Designing a minibinder against a Methanosaeta plasmid stabilization system protein

The target is a plasmid stabilization system protein from Methanosaeta sp. PtaU1.Bin112, or possibly one domain of it. The site combines an exposed strand near its N terminus with the faces of neighboring helices. All structures and binding outcomes here are computed predictions, and none comes from an experiment.

Target sequence: MTPYRPALSKKLKAKMEKIYRKDRQLYDALMKKISEILNDPHHYKPLKHDLKGFYRVHIEKSFVMIFSVEENSNIVKFIDLDHHDEIYRRK

Starting binder, 94 residues: KKLNKKQLRKLFFDILLYLQFMKMMANEEDGGGAVIDFFNDDDDDDDDDDDDDDEFSEEDVAFLRRAYRRAMRRGINDLEEAAREIVRLYLRRQ

Predicted structure:
Amino acid sequence: MTPYRPALSKKLKAKMEKIYRKDRQLYDALMKKISEILNDPHHYKPLKHDLKGFYRVHIEKSFVMIFSVEENSNIVKFIDLDHHDEIYRRK
Amino acid sequence: KKLNKKQLRKLFFDILLYLQFMKMMANEEDGGGAVIDFFNDDDDDDDDDDDDDDEFSEEDVAFLRRAYRRAMRRGINDLEEAAREIVRLYLRRQ
């Protein structure tokens, strides 16, 4: 089994920097999930109707990270992090 | 050296992130390559947040890898502390 290498979108990197400063528990959970994904990305189920093999994984109940797997190069691309449940905390 | 506070925070985080991925990845042998890459998924709409994200050069990556190994040999397991020292060393080389 060939190890996968990570790639981060610049958008996600910028979000991670803000999270690192504001919410270290979330940051640590995100880094742990990234590690788990790199060790076995096929444990996760891709989105249906997905033209590029996008995956979603929940982090800490309120966030969803999106990633894709480039099998030809053994890279996992971590694309974005989105906060669900915005309907109550709109401010 | 002449970076403002925002630029220093960004450099610190970029270095810390590289160290975290070096620790995370099993990188026995191959050497040389970058541990993690960055890409634009969309362009940057300049909306200001301003940031040109410069990627580290191959020489910078080699420096970061050596600095990481040195910190580990000295028993520094706190990557934030290692990153603070490495930021200073990196700026001295620039």

The binder's first helix lies against target Y20, Y27 and M31, while its short strand pairs with the backbone of target P6, L8 and K10. Below, target residues are labelled as such, and all others belong to the binder. Each mutant is built on the running best and compared with it.

The first mutant combines M22->F, M24->I, G31->E and G33->R. Of the old residues, only M24 has steady contacts, with target I34 and S35. The mutant ranks higher and becomes the running best, with all four mutations carried forward. I24 touches only target S35, L17 leaves target M31, and R33 sits near the like charge of target R5. These contacts don't explain the gain.

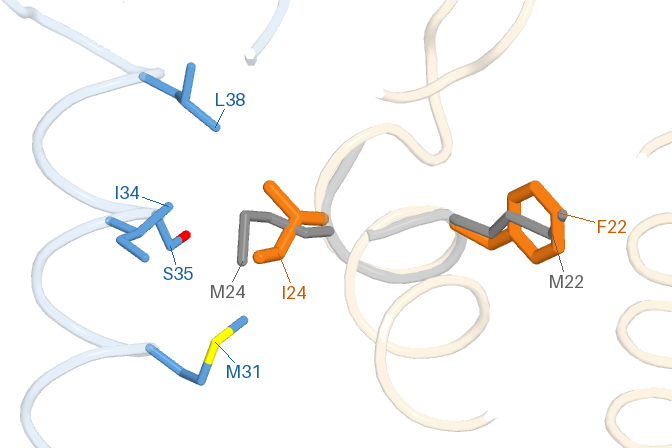
M24->I and M22->F with target M31, I34, S35 and L38, showing old side chains in gray, new ones in orange and target residues in blue. The close-ups each come from a single predicted structure, whose polar contacts are dashed; the text follows the consensus of the predictions, so the two can differ.

Next come F21->Q, R33->S and D37->E. F21, on the first helix, rests against target P6, M31 and I34, R33 is near target R5, and D37 pairs with the target strand. This is a much poorer predicted binder. Q21 keeps only target P6, and E37 loses its backbone bond to that residue. A polar amide probably cannot replace a ring on this hydrophobic patch.

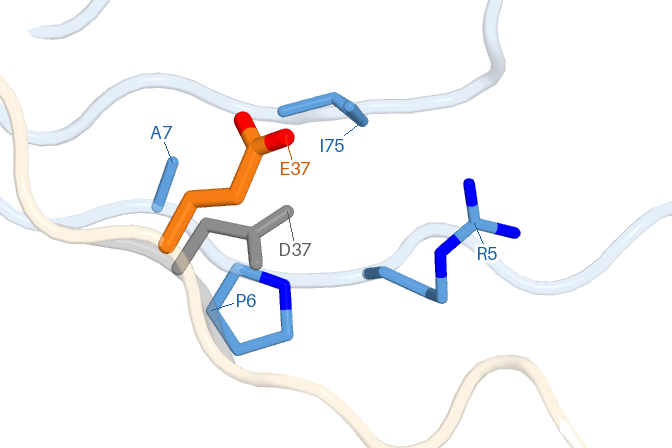
D37->E beside target R5, P6 and A7.

R9->I, F21->Y, D37->R and F38->M alter two of the same positions, plus R9, near target R21, and F38, which covers target L8, K10 and K13. The result ranks far lower. M38 keeps those contacts, but Y21 loses target M31 and I34, and R37 approaches target R5. A poorly accommodated hydroxyl and charge repulsion are both plausible costs.

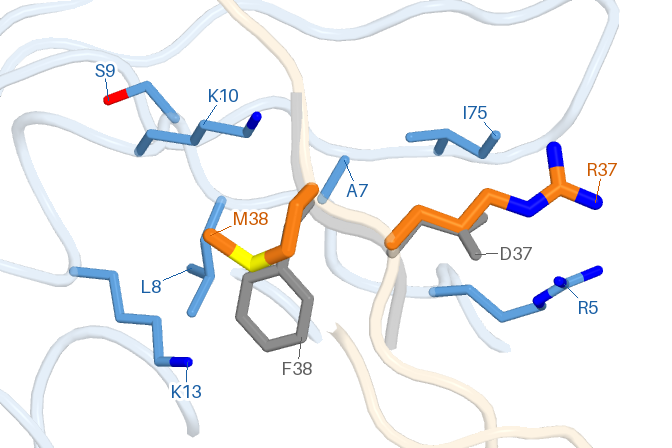
F38->M and D37->R with target R5, L8, K10 and K13.

Another mutant carries F13->R, D14->F and D37->S. F13 nestles among target M16, E17, Y20 and Y27, and D14 forms a salt bridge with target K13. The set is predicted to diminish binding sharply. S37 preserves the strand pairing, but the salt bridge is gone, and R13 lies against only target E17, close to positive target R21. Lost aromatic packing probably contributes.

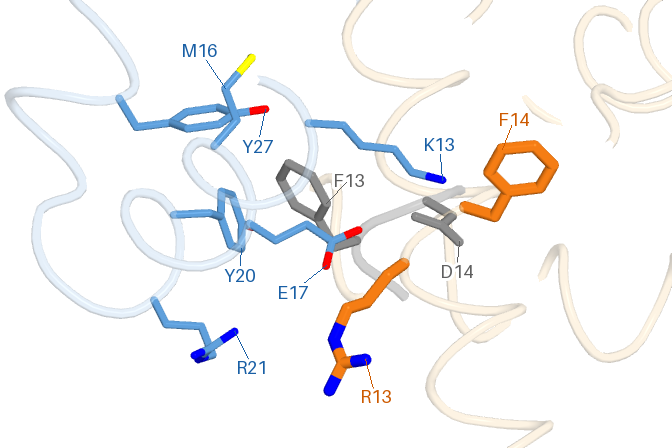
F13->R and D14->F among target K13, E17, Y20 and R21.

F13->M, A34->T, F38->L and D54->A replace two interface rings and two loop residues. A34 makes a backbone hydrogen bond to target R5, and D54 grazes target K13. This mutant ranks lower. M13 misses target M16 and Y27, L38 misses target K10, and T34 loses the hydrogen bond. Hydrophobicity alone seems not to reproduce the rings' coverage.

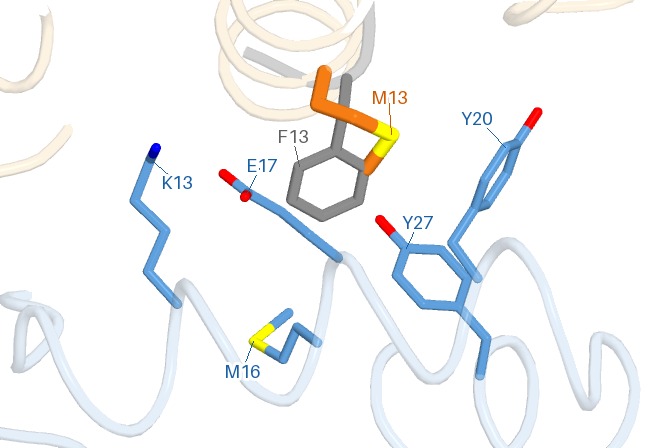
F13->M with target M16, E17, Y20 and Y27.

Now take L17->W, Q20->V, M25->L and F39->Q. L17 touches target K13, Q20 hydrogen bonds to target Y27, M25 meets target P6, and F39 spans target A7, L8, S9 and K77. Predicted binding is much poorer. The pose shifts, and although W17 reaches widely, from target L8 to I34, V20 loses the hydrogen bond and Q39 only brushes target K10. The added bulk may push the binder out of place.

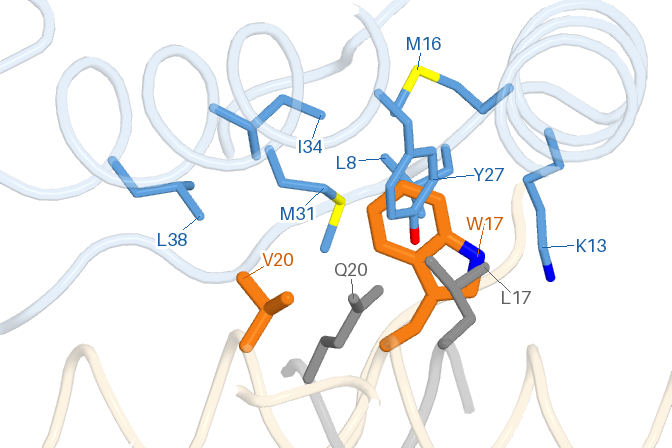
L17->W and Q20->V with target L8, M16, Y27 and M31.

F12->M, F13->L, I36->M and D42->E arrive together. F12 and F13 both touch target Y20, the loop residue I36 lies on target P6 and L8, and D42 has no steady partner. The mutant ranks far lower. M12 hardly reaches target Y20, L13 loses target M16 and Y27, and M36 loses target L8. Several conservative swaps apparently add up to a loose fit.

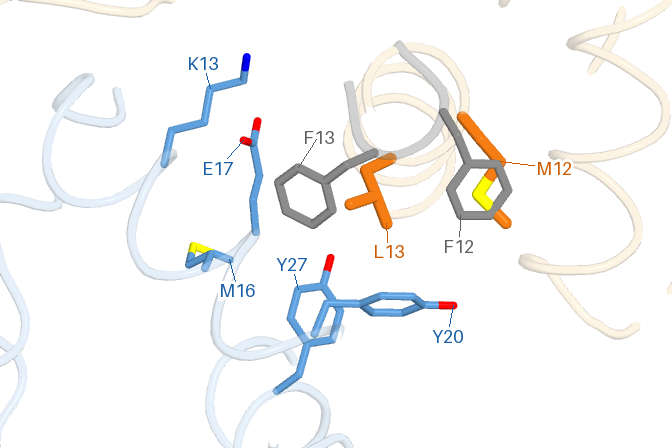
F13->L and F12->M near target M16, Y20 and Y27.

F13->P, D37->Y and F39->Y change the ring beside target Y20 and both residues paired with the target strand. They are predicted to diminish binding greatly. The tyrosines maintain the pairing, whereas P13 retains only target E17. Proline is the likelier culprit, since it removes the ring and can distort a helix.

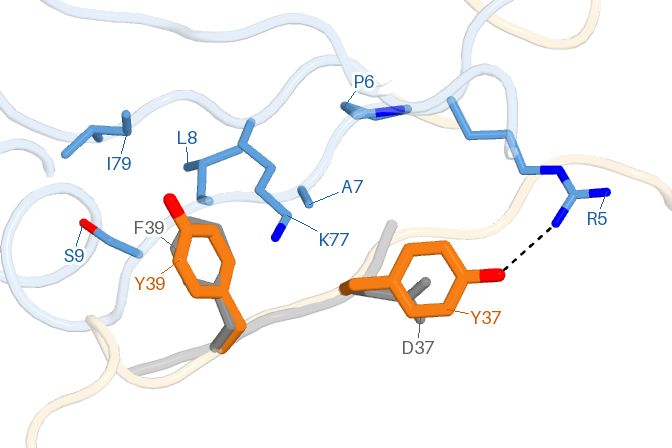
F39->Y and D37->Y along target R5, A7, S9 and K77.

Consider K10->R, I36->R and E80->Q. Binder K10 sits near target K13, I36 covers target P6 and L8, and E80, on the third helix, forms a salt bridge with target R24. This combination ranks far lower. The binder shifts, R36 finds no steady contact, D37 comes unpaired, and Q80 keeps target Y20 but lacks the bridge. Hydrophobic packing at position 36 may help seat the strand.

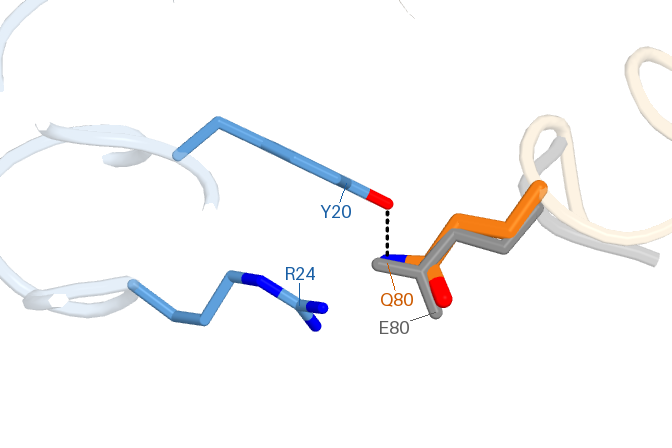
E80->Q with target Y20 and R24.

In L16->M, Q20->M and F39->Y, the old residues touch target Y20, target Y27 and M31, and the target strand, respectively. The mutant is a poorer predicted binder. Binder M16 gains target Y27 and Y39 bonds to the backbone of target F78, but M20 loses both its hydrogen bond and its packing with target Y27. That loss may outweigh the additions.

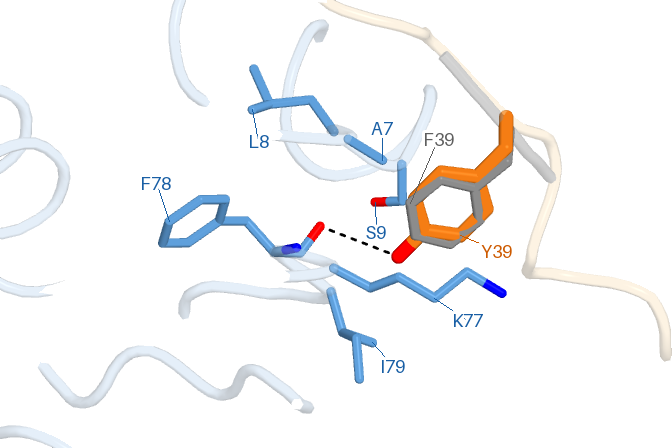
F39->Y beside target A7, K77, F78 and I79.

Then there are I24->Y, R33->D, F39->L and D41->Y. I24 contacts target S35, R33 neighbors target R5, F39 pairs with target L8 and K10, and D41 touches target I79. The design ranks lower. Y24 meets target L38 and Y41 bonds to the backbone of target F78 and I79, but L39 comes unpaired and D37 loses its bond to target L8. The new contacts seem a poor trade for strand pairing.

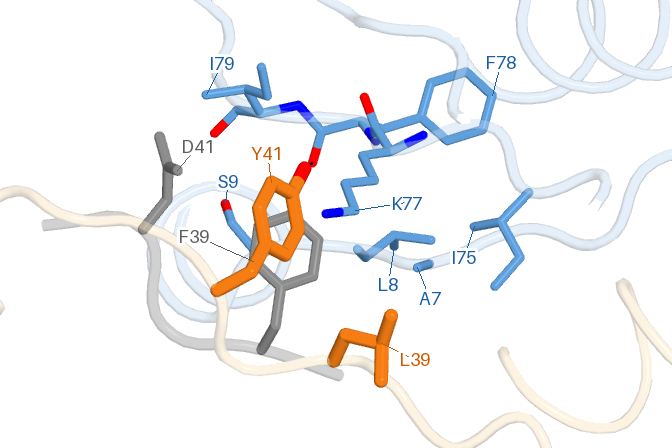
F39->L and D41->Y with target A7, L8, F78 and I79.

F13->T, M25->R, V35->S and I36->Q put polar side chains in place of the ring beside target Y20 and three loop residues around target P6. This one ranks far lower. No reliable pose emerges, so there are no contacts to interpret, though removing so much hydrophobic surface is a likely cause.

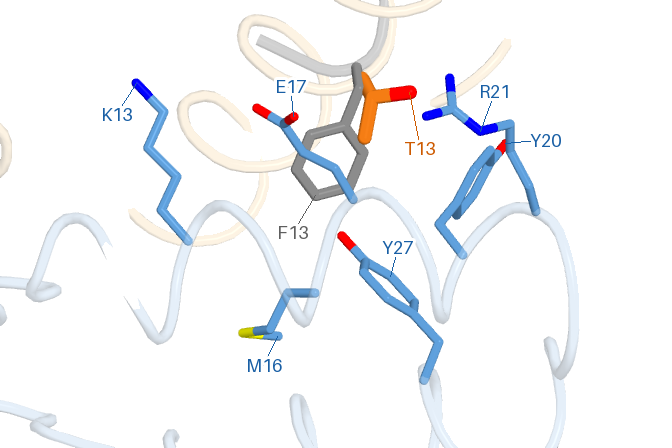
F13->T with target M16, E17, Y20 and Y27.

E28->D, D37->T and F39->I change a loop residue without steady contacts and the two strand residues bonded to target P6, L8 and K10. Predicted binding is about the same, and the running best stays. T37 and I39 preserve the backbone bonds, and both touch target A7. Their beta-branched side chains probably suit the strand.

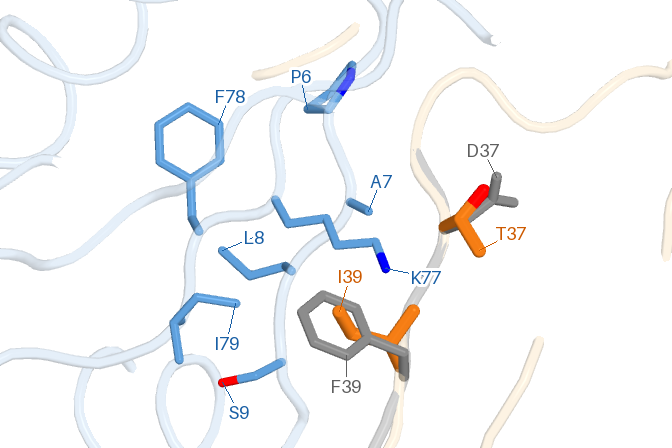
F39->I and D37->T along target P6, A7, S9 and K77.

With F13->N, Q20->I and N27->W, the first two old residues contact target Y27, while N27 skims target M1. The outcome is a much poorer predicted binder. N13 holds only target E17, I20 holds only target M31, and W27 has no steady partner. Giving up target Y27 from both positions probably hurts.

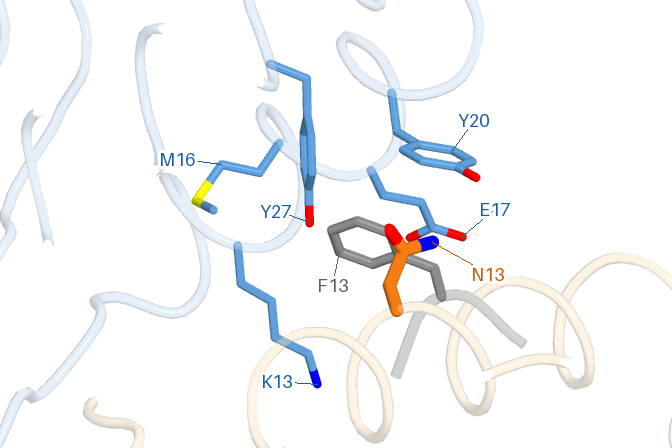
F13->N among target M16, E17, Y20 and Y27.

V35->P, D45->G and E81->V affect two loop positions and the third helix. V35 lightly touches target R5 and P6, and the others make no steady contact. The mutations are predicted to boost binding, and all three enter the running best. P35 remains a glancing contact, but I36 now also reaches target A7. Proline may stiffen the approach to the strand, though its effect is not isolated.

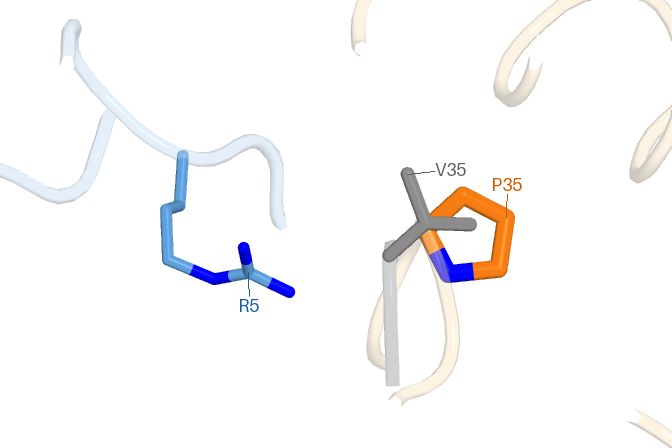
V35->P next to target R5.

On that background come L16->K, F21->I and I36->L. L16 lies on target Y20, F21 on target P6, M31 and I34, and I36 on target P6, A7 and L8. The mutant ranks far lower. In a shifted pose, I21 still reaches its patch, but K16 has no steady contact and L36 leaves the target strand. Added charge at 16 and altered shape at 36 could both be responsible.

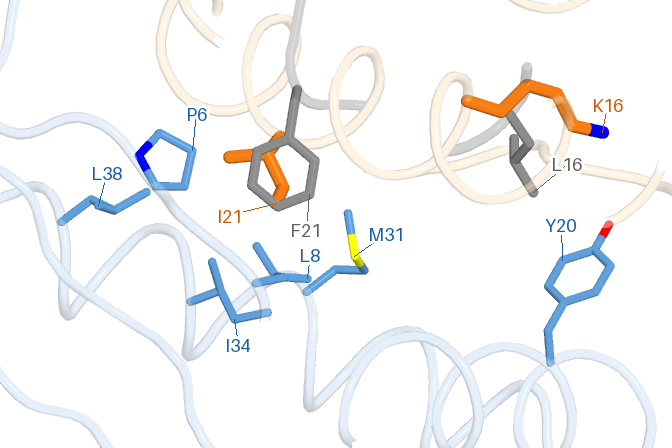
F21->I and L16->K with target P6, Y20, M31 and I34.

F21->P, I24->A and F39->I replace residues touching the patch around target M31, target S35 and the target strand, respectively. They are predicted to diminish binding severely. The pose moves, P21 and A24 have no steady contacts, and I39 lacks the backbone bond to target K10. Since I39 was tolerated earlier, the helix mutations are the stronger suspects.

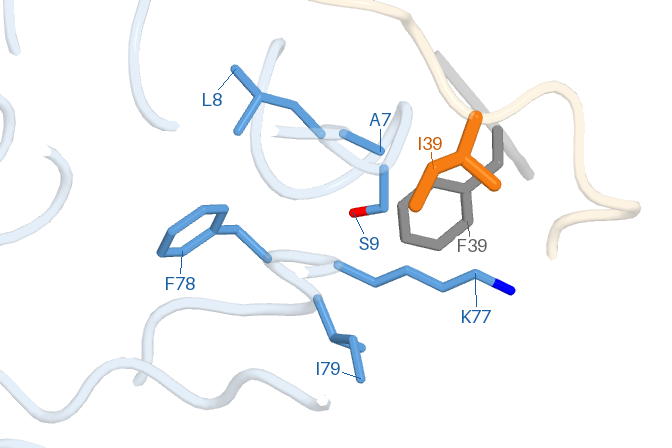
F39->I beside target A7, L8, S9 and K77.

The overall best carries M22->F, M24->I, G31->E, G33->R, V35->P, D45->G and E81->V. It ranks far higher than the start, and its interface is predicted with confidence.

Final sequence: KKLNKKQLRKLFFDILLYLQFFKIMANEEDEGRAPIDFFNDDDDGDDDDDDDDDEFSEEDVAFLRRAYRRAMRRGINDLEVAAREIVRLYLRRQ

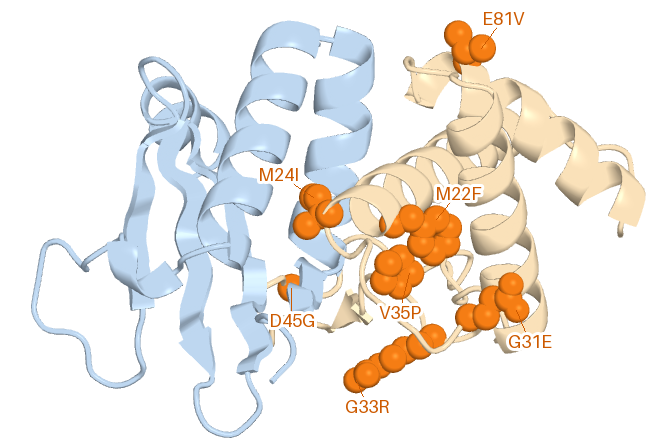
The final complex, with the target pale blue, the binder pale orange and side chains that differ from the start as orange spheres.

Because the mutations come in groups, lessons about single positions are inferences. On the first helix, the predictions favor phenylalanine at 13, against target M16, E17, Y20 and Y27, and at 21, against target P6, M31 and I34. They also favor hydrophobic F12 and L16 beside target Y20, and Q20 as a hydrogen bond partner for target Y27. Acidic D14 and E80 complement target K13 and R24.

Along the target strand, the predictions favor isoleucine at 36, phenylalanine at 38 and intact backbone pairing at 37 and 39, where threonine and isoleucine are tolerated. They argue against proline in the first helix, polar replacements for the hydrophobic anchors, and extra contacts bought at the cost of strand pairing. The predicted gains come from changes at or beyond the edge of the interface that leave these anchors in place.